# Antibody substitutions against a ribonuclease P protein

The target is the ribonuclease P protein component from Candidatus Borkfalkia: MYTRLKKNNEFQRLFTRGKKCFSPALIILYMPSDRMRLGVCVSKKHGKSVRRNRIKRLLREAFRRECPLFPRGYSVILIPKQAEEYSLSAFEKSLHSAMTREGLLK

The starting antibody Fv, numbered sequentially along each chain, is: VH: QVQLQESGAEVMKPGASVKISCKATGYTSTSQVTEWVKQRPGHGLEWIGEIWEGFGFTYYNEKFKGKATFTADTSSNTAYMQLSSLTSEDSAVYYCARLAEEDTYWGQGTTLTVSS VL: DIELTQSPATLSVTPGDSVSLSCRASQSVKKNLHWYQQKSHESPRLLIKYTSQLASGIPSRFSGSGSGTDFTLSINSVETEDFGMYFCQQIGSPPYTFGGGTKLEIK

Predicted complex (target, then binder):
């Protein structure tokens, strides 16, 4: 299980000090933490409010599915790349492959 | 495909400031991050930093803090780098880039010459 | 900052030769290393991403290997269009530093 990043300074810390990794559907920022934490960043370039909220829900669900595979706590920000369509499976695959490459999964 | 178009070459006097632009165009979606790179003969490539367009976050290489300032206009897909207090050491080619996983996109470079 | 040391500084070869270029990092970057080619008066061109993945449109004579701190770019049967500068870049942690480059030149 994970908690959400809430404060702007938590986001700022990850943007300035976190490790950045790229994947087909996502840009991922991460750093060690005492527990699993998730922030999602979706801008107006991804669409209007309803579309952005759907993207956020997909990102959170993808992270929730991968969360048990982490052997320790990390703070993570997920940022979707611009696309015509967004899917849970694309986000989940991108997250899994990037975190495997970084050596963060069991 | 994304294309990055930089502003044209600049000749400046010491102590001045200059603002280099980087406009993104293209059909495919890319990352929201613009990177800036300096290249001098004999000094290779130096990463200056990056701006996360639309989120208001920047990261500066410590070597360039106080020298470079990043801004962006998300409505025009244009990122900017301002260089202040110019010296001859700022004479270089400056690239903007988007370092996406599938492809890396580079601007054509902006030549800056700082001379008395 | 993570320093990247490229060697040799210059390689003089004849077309058809096979070569290897080295990039060594001062600390582990895992597989987060890119290779670029830069010809005179041009922007860098991505050759290899994430140590060993061939970039789009790059000929298969280019390959990359390594992990952690030691990385190699290999060119099997160098062609005349391959002469120029080659740079490695680490993208594991900011600042995303570059190596000093290797010049591949005709003998």
């Amino acid at each position: 299980m994970y908690t959400r990043l809430k404060k702007n300074n938590e986001f700022q810390r990850l943007f300035t000090r976190g490790k950045k990794c790229f994947s087909p559907a996502l840009i991922i920022l991460y750093m060690p933490s005492d527990r699993m934490r998730l922030g999602v960043c979706v801008s107006k370039k991804h669409g209007k409010s309803v579309r952005r909220n759907r993207i956020k829900r997909l990102l959170r669900e993808a992270f929730r599915r991968e969360c048990p595979l982490f052997p320790r706590g990390y703070s993570v920000i997920l940022i979707p790349k611009q696309a015509e369509e967004y899917s849970l499976s694309a986000f989940e695959k991108s997250l899994h492959s990037a975190m495997t490459r970084e050596g963060l999964l069991k | 495909q994304v294309q990055l178009q930089e502003s044209g070459a600049e000749v400046m006097k010491p102590g001045a400031s200059v603002k280099i632009s980087c406009k993104a165009t293209g059909y495919t979606s890319t990352s929201q991050v613009t990177e800036w790179v300096k290249q001098r003969p004999g000094h290779g490539l130096e990463w200056i930093g990056e701006i996360w367009e639309g989120f208001g976050f920047t990261y500066y290489n410590e070597k360039f803090k106080g020298k470079a300032t990043f801004t962006a206009d998300t409505s025009s897909n244009t990122a900017y780098m301002q260089l202040s207090s110019l010296t001859s050491e700022d004479s270089a080619v400056y690239y903007c880039a988007r370092l996406a996983e599938e492809d890396t996109y580079w601007g054509q470079g902006t030549t800056l010459t700082v001379s008395s | 900052d993570i320093e990247l040391t490229q060697s040799p500084a210059t390689l003089s070869v004849t077309p058809g030769d096979s070569v290897s270029l080295s990039c060594r990092a001062s600390q582990s970057v895992k597989k987060n290393l890119h290779w670029y080619q830069q010809k005179s008066h041009e922007s860098p061109r991505l050759l290899i991403k994430y140590t060993s993945q061939l970039a789009s449109g790059i000929p298969s004579r280019f390959s990359g290997s390594g992990s952690g701190t030691d990385f190699t770019l290999s060119i099997n049967s160098v062609e005349t269009e391959d002469f120029g500068m080659y740079f490695c870049q680490q993208i594991g942690s900011p600042p995303y530093t570059f190596g000093g480059g290797t010049k591949l030149e005709i003998k």

All structures and binding changes here are computational predictions, not experimental observations.

## Heavy-chain F55L, light-chain Y96W

Heavy-chain F55 rests against target C41, S43 and I79, and light-chain Y96 against K20. What do leucine and tryptophan do in their place?

Predicted binding is essentially unchanged, and the starting design remains the template. Both replacements keep those contacts and L55 also meets target F15, so they probably pack comparably.

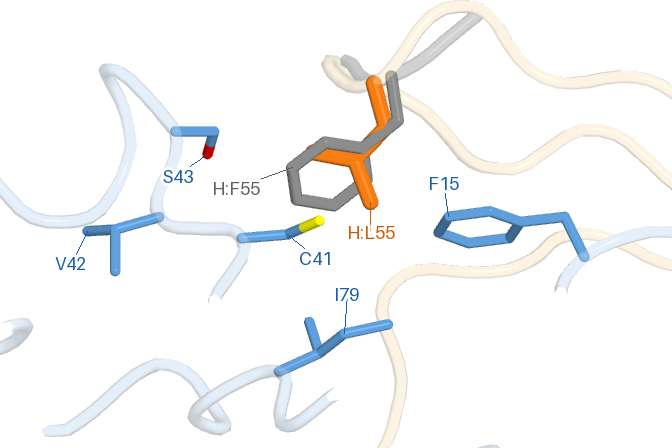
Heavy-chain F55L is shown with the old side chain gray, the new one orange, and target F15, C41, S43 and I79 blue. Here and below, any dashes link polar atoms that lie close in one sampled model; a bond that most other predictions lack is treated as absent in the text.

## Heavy-chain V33I, F57Y, E101D, light-chain N32R

Heavy-chain V33 grazes target K20 and I27, F57 contacts Q12 and F15, and E101 contacts F22 and S23. Light-chain N32 hydrogen-bonds to target E102. What happens when all four change?

The modelled interaction gets much stronger, and this mutant becomes the template. In a shifted pose, heavy-chain I33 meets target K20 and F22, Y57 adds N8 and F11, and the D101 backbone bonds to K81. Light-chain R32 lies against target K19, bonds to the K20 backbone and forms a salt bridge with E102. That network plausibly helps, though no substitution is isolated.

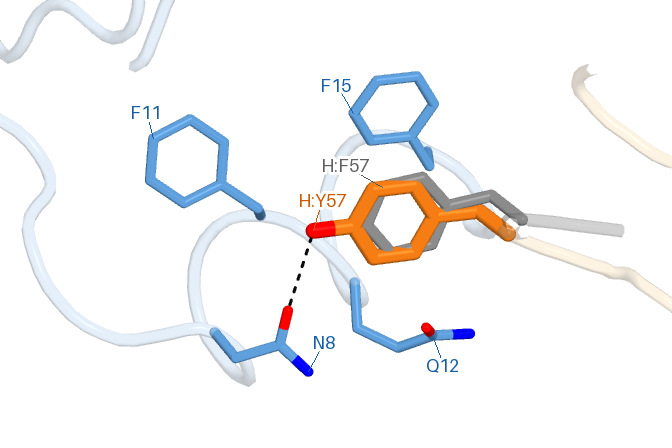
Heavy-chain F57Y appears beside target N8, F11, Q12 and F15.

## Heavy-chain S29D, T30A

Heavy-chain S29 now has no stable partner, while T30 touches target K45. How do aspartate and alanine compare?

Predicted binding is improved, and both are carried forward. A30 keeps the K45 contact and D29 reaches target K81, whose positive charge may suit an acidic neighbour.

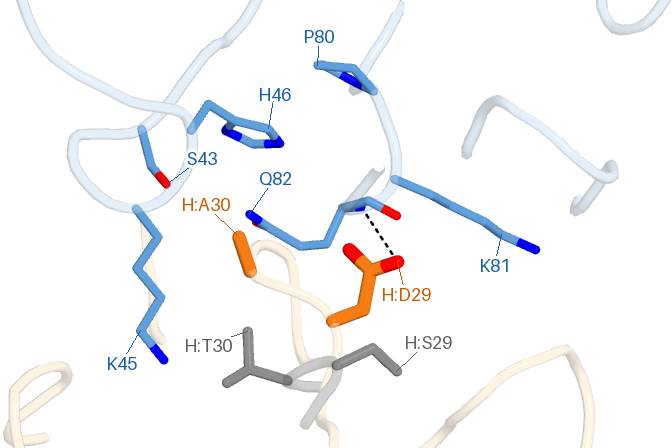
Heavy-chain S29D and T30A appear near target K45 and K81, with the old binder overlaid on the new pose.

## Heavy-chain D101N, light-chain R32P

In this template, heavy-chain D101 forms a salt bridge with target K81, and light-chain R32 engages target K19, K20 and E102. What follows from removing both charges?

The calculation strongly disfavors this mutant, so the template stays. N101 still hydrogen-bonds to K81, but P32 makes no lasting contact. Light-chain K31 takes up target E102, apparently without making up for the losses.

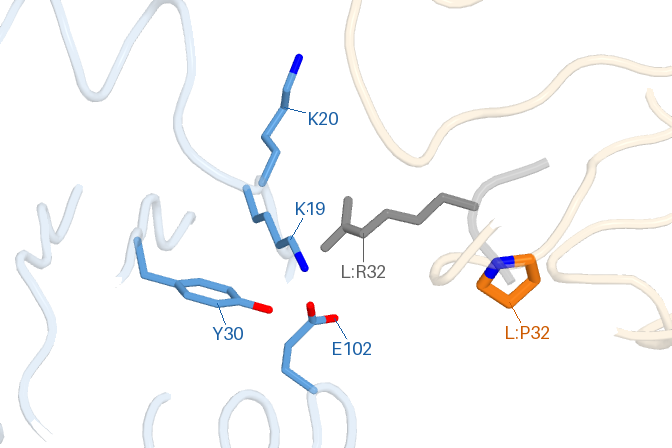
Light-chain R32P is shown with target K19, K20 and E102.

## Heavy-chain D29G, D101P, light-chain Y50F, G92Y

Both heavy-chain aspartates contact target K81. Light-chain Y50 skims target K20 and F22, and the G92 backbone bonds to K19. How does this mutant fare?

The modelled interaction gets weaker, and nothing is kept. Heavy-chain G29 bonds to target Q82 and light-chain Y92 retains K19, but P101 and F50 lack stable contacts. Losing both acids near K81 is a plausible cause.

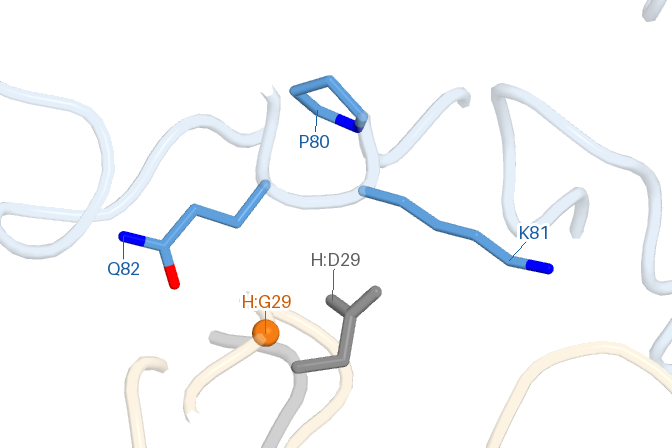
Heavy-chain D29G appears with target P80, K81 and Q82.

## Heavy-chain W52Y, L99V

Heavy-chain W52 nestles among target F15, K20, I27, L29 and I79, while L99 meets F22. What do smaller side chains do?

They reduce predicted binding and are dropped. Y52 misses K20 and I27, V99 scarcely reaches F22, and light-chain Y96 loses its hydrogen bond to K20. The pair probably fills this surface less completely.

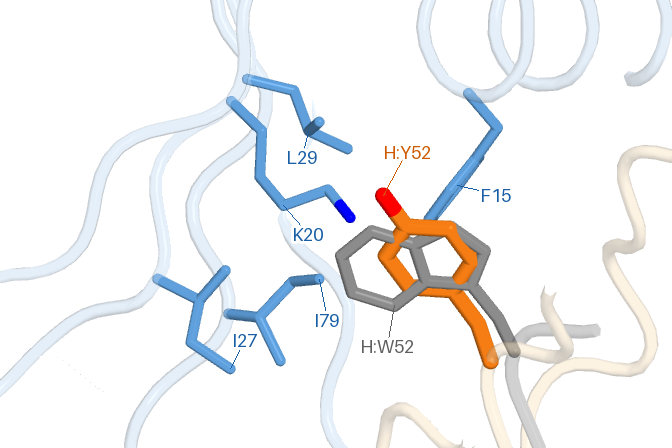
Heavy-chain W52Y sits among target F15, K20, I27, L29 and I79.

## Heavy-chain L99S, light-chain G92I

Heavy-chain L99 leans on target F22, and the light-chain G92 backbone bonds to target K19. What if one shrinks and the other grows?

The calculation disfavors the pair, leaving the template in place. S99 still touches F22, while I92 contacts K19 without the hydrogen bond. Serine's smaller nonpolar surface may contribute to the decline.

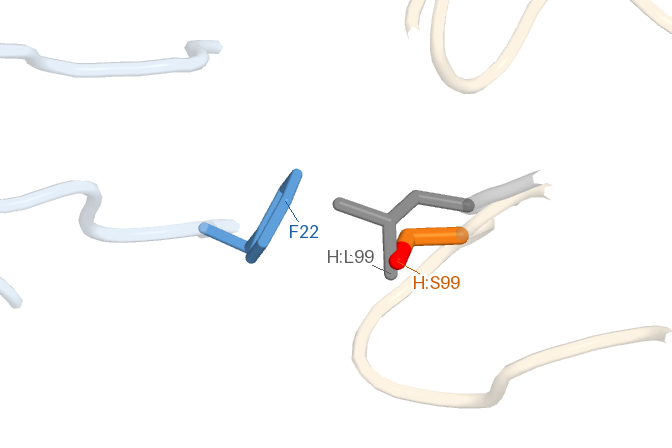
Heavy-chain L99S is shown beside target F22.

## Heavy-chain S31F, light-chain R32H

Heavy-chain S31 brushes target I27, I79 and P80, while light-chain R32 holds target K19, K20 and E102. How do two aromatic replacements fare?

Predicted binding is greatly reduced, and neither is retained. F31 settles against I27 and I79, but H32 loses the K20 bond and trades the E102 salt bridge for a hydrogen bond. Heavy-chain D101 also loses its bridge to target K81. These losses likely outweigh the added packing.

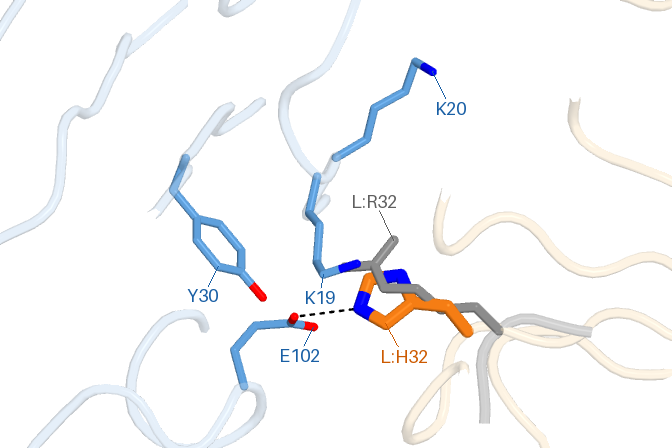
Light-chain R32H appears with target K19, K20 and E102.

## Heavy-chain Y57F, light-chain R32W

Heavy-chain Y57 bonds to target N8 and touches F11, Q12 and F15. Light-chain R32 spans target K19, K20 and E102. What if both become less polar?

The modelled interaction gets much weaker, so the template stands. F57 loses N8 and F11. W32 lies against target K19, R101 and E102, but packing seems a poor substitute for arginine's polar bonds.

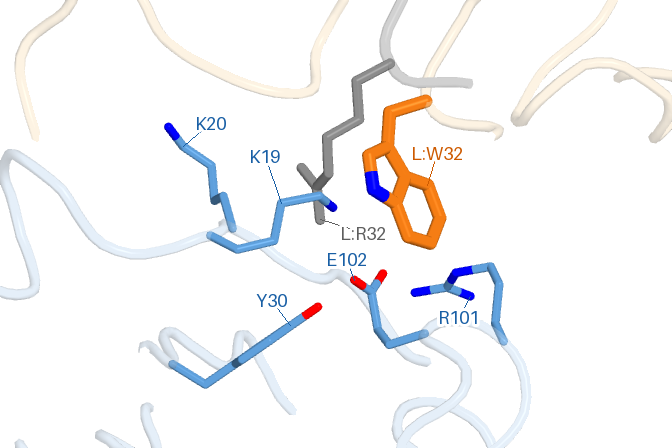
Light-chain R32W is shown with target K19, K20, R101 and E102.

## Heavy-chain E50W, E102L

Heavy-chain E50 forms a salt bridge with target K20, and heavy-chain E102 rests on target F22. What do hydrophobic replacements bring?

This mutant is strongly disfavored by the calculation and is discarded. W50 contacts target F15 and T16 instead, and L102 only grazes K81. Depriving K20 of its charge partner is a likely cost.

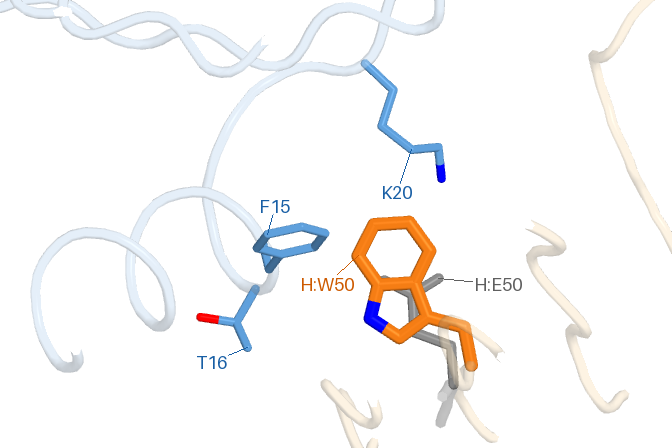
Heavy-chain E50W appears near target F15, T16 and K20.

## Light-chain R32K, Y96L

Light-chain R32 contacts target K19, K20 and E102, and Y96 hydrogen-bonds to K20. How do lysine and leucine compare?

Predicted binding is sharply reduced, and the template is kept. K32 preserves the K20 backbone bond and E102 salt bridge but loses K19, as does light-chain G92. L96 makes no stable contact. Either arginine's shape or the tyrosine may matter, or both.

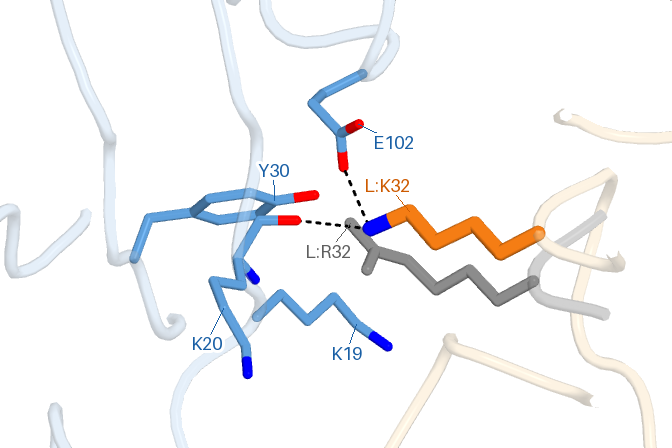
Light-chain R32K is shown beside target K19, K20 and E102.

## Heavy-chain S31V, light-chain P94T

Heavy-chain S31 only skims target I27, I79 and P80, as light-chain P94 does target T16. What do valine and threonine change?

The modelled interaction gets stronger, giving a new template. V31 presses against I79, T94 hydrogen-bonds to the T16 backbone, and heavy-chain A30 gains target H46. Firming up marginal contacts probably explains the gain.

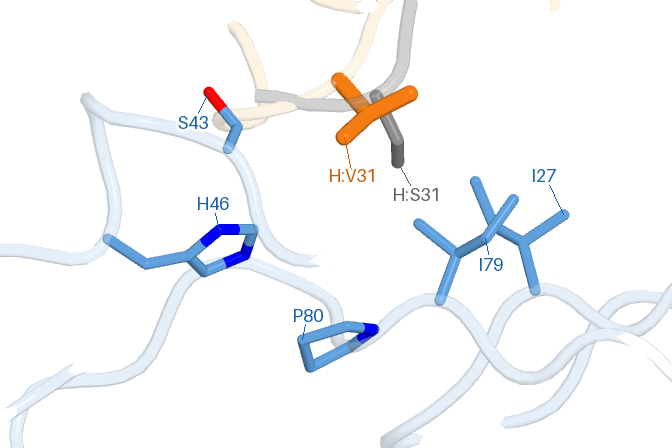
Heavy-chain S31V appears with target I27, H46, I79 and P80.

## Light-chain Q53T, G92N

Light-chain Q53 has no regular target partner, and the G92 backbone bonds to target K19. Does replacing them matter?

Predicted binding is about the same, so neither is adopted. T53 remains unengaged, and N92 keeps the bond, which needs no particular side chain atom.

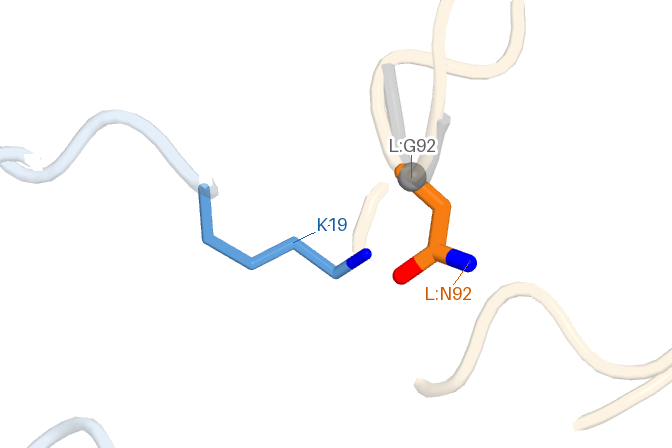
Light-chain G92N is shown beside target K19.

## Heavy-chain T104V, light-chain G92N

Heavy-chain T104 makes no lasting target contact. What if it changes together with light-chain G92, the backbone partner of target K19?

The calculation shows no clear preference, and the template stays. V104 finds no partner and N92 preserves the bond, consistent with a largely unaltered interface.

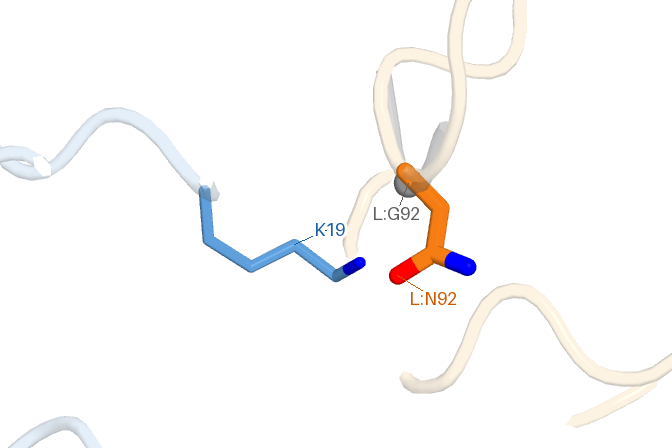
Target K19 is drawn next to light-chain G92N.

## Heavy-chain G54D, A100V

Neither heavy-chain G54 nor A100 consistently touches the target. What comes of enlarging them?

The calculation favors this mutant, which becomes the template. D54 hydrogen-bonds to target S43 and forms a salt bridge with K45, while V100 stays unengaged. Aspartate is thus the likelier contributor. The gain comes although heavy-chain I33 loses its packing and heavy-chain N77 its bond to K45.

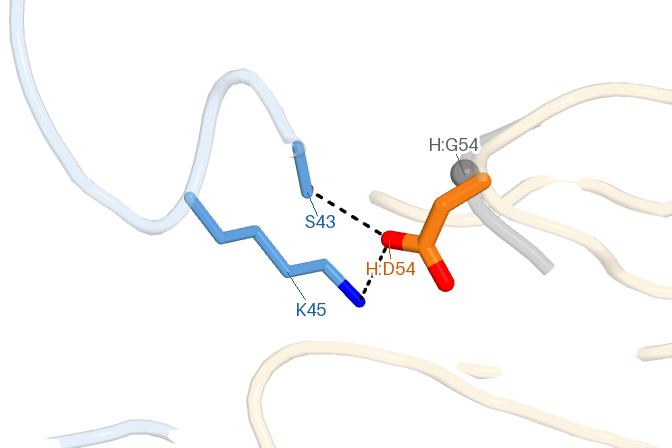
Heavy-chain G54D appears with target S43 and K45.

## Heavy-chain T58Q, Y59I, L99Q, light-chain R32Q

The heavy-chain T58 backbone bonds to target Q12, Y59 touches T16, and L99 touches K20 and F22. Light-chain R32 engages target K19, K20 and E102. How does replacing all four turn out?

Predicted binding is reduced, and none is carried forward. Q58 keeps its bond and I59 adds target F15, but Q99 and Q32 hardly reach the target, and light-chain Y96 loses its K20 bond. Loosening around K20 is a likely cause.

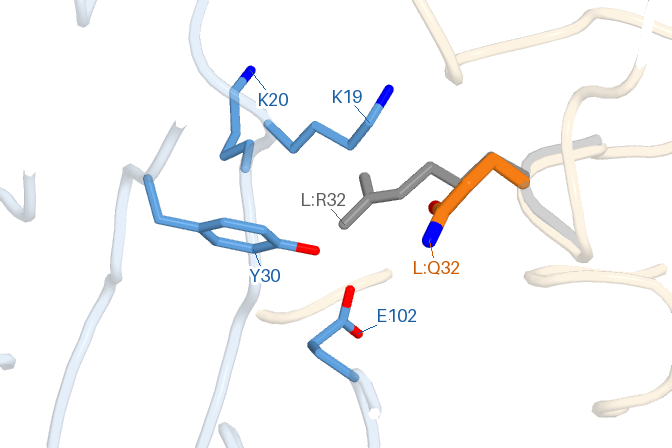
Light-chain R32Q is shown with target K19, K20 and E102.

## Light-chain G92Y, S93P

The light-chain G92 backbone bonds to target K19, which light-chain S93 lightly brushes. What do tyrosine and proline do here?

They leave predicted binding roughly unchanged and are not adopted. P93 makes no stable contact, and Y92 exchanges the hydrogen bond for packing against K19, perhaps an even trade.

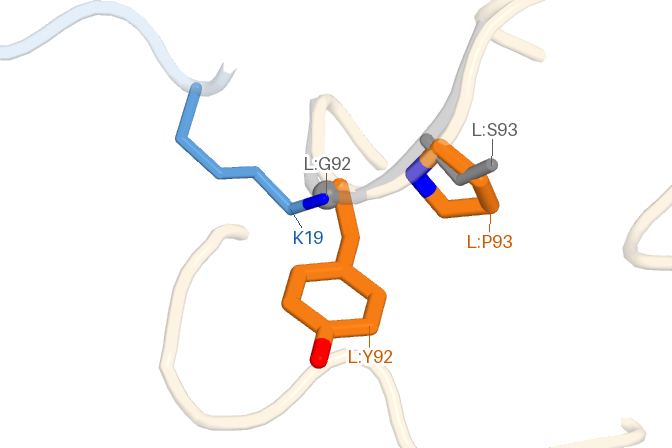
Light-chain G92Y and S93P appear beside target K19.

## Heavy-chain Y57F, light-chain G92N

Heavy-chain Y57 bonds to target N8 and contacts F11, Q12 and F15, while light-chain G92 bonds to target K19. What does this pairing yield?

The modelled interaction holds about level, and the template remains. F57 keeps the packing without the N8 bond, and N92 retains K19. The hydroxyl therefore seems dispensable, which points to light-chain R32W as the main liability in the earlier Y57F mutant.

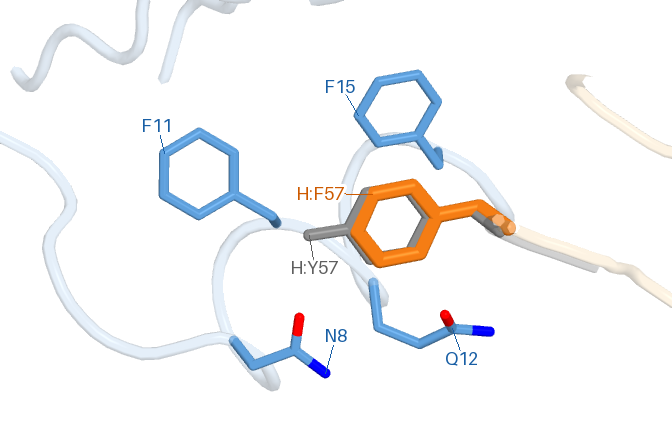
Heavy-chain Y57F is shown with target N8, F11, Q12 and F15.

## What this target wants from a binder

The best design combines heavy-chain S29D, T30A, S31V, V33I, G54D, F57Y, A100V and E101D with light-chain N32R and P94T. Its predicted binding is greatly improved over the start, and its interface is modelled with confidence.

Its sequence is: VH: QVQLQESGAEVMKPGASVKISCKATGYTDAVQITEWVKQRPGHGLEWIGEIWEDFGYTYYNEKFKGKATFTADTSSNTAYMQLSSLTSEDSAVYYCARLVDEDTYWGQGTTLTVSS VL: DIELTQSPATLSVTPGDSVSLSCRASQSVKKRLHWYQQKSHESPRLLIKYTSQLASGIPSRFSGSGSGTDFTLSINSVETEDFGMYFCQQIGSTPYTFGGGTKLEIK

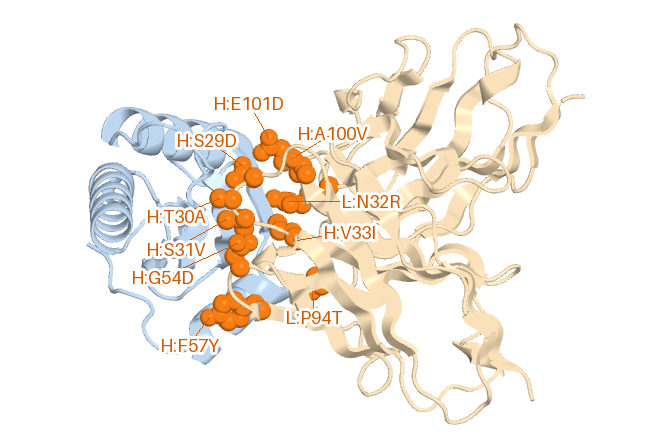
The final complex shows the target in pale blue and the binder in pale orange, with substituted side chains as orange spheres.

The predictions favor a hydrophobic centre over target F15, I27, L29 and I79. On the heavy chain, this means tryptophan at 52, phenylalanine or leucine at 55, an aromatic ring at 57 and valine at 31, with leucine at 99 covering target F22.

Around that centre, they favor acids facing target lysines: heavy-chain E50 for K20, D54 for K45, and D29 and D101 for K81. On the light chain, they favor arginine at 32 for target K19, K20 and E102, and the hydrogen-bonding residues T94 and Y96 for target T16 and K20. Light-chain position 92 appears more tolerant.

The calculations disfavor mutants that replace light-chain R32, remove the acids at heavy-chain 50 or 101, or put smaller or more polar residues at heavy-chain 52 or 99. Because the substitutions come in groups, each single-position preference remains an inference.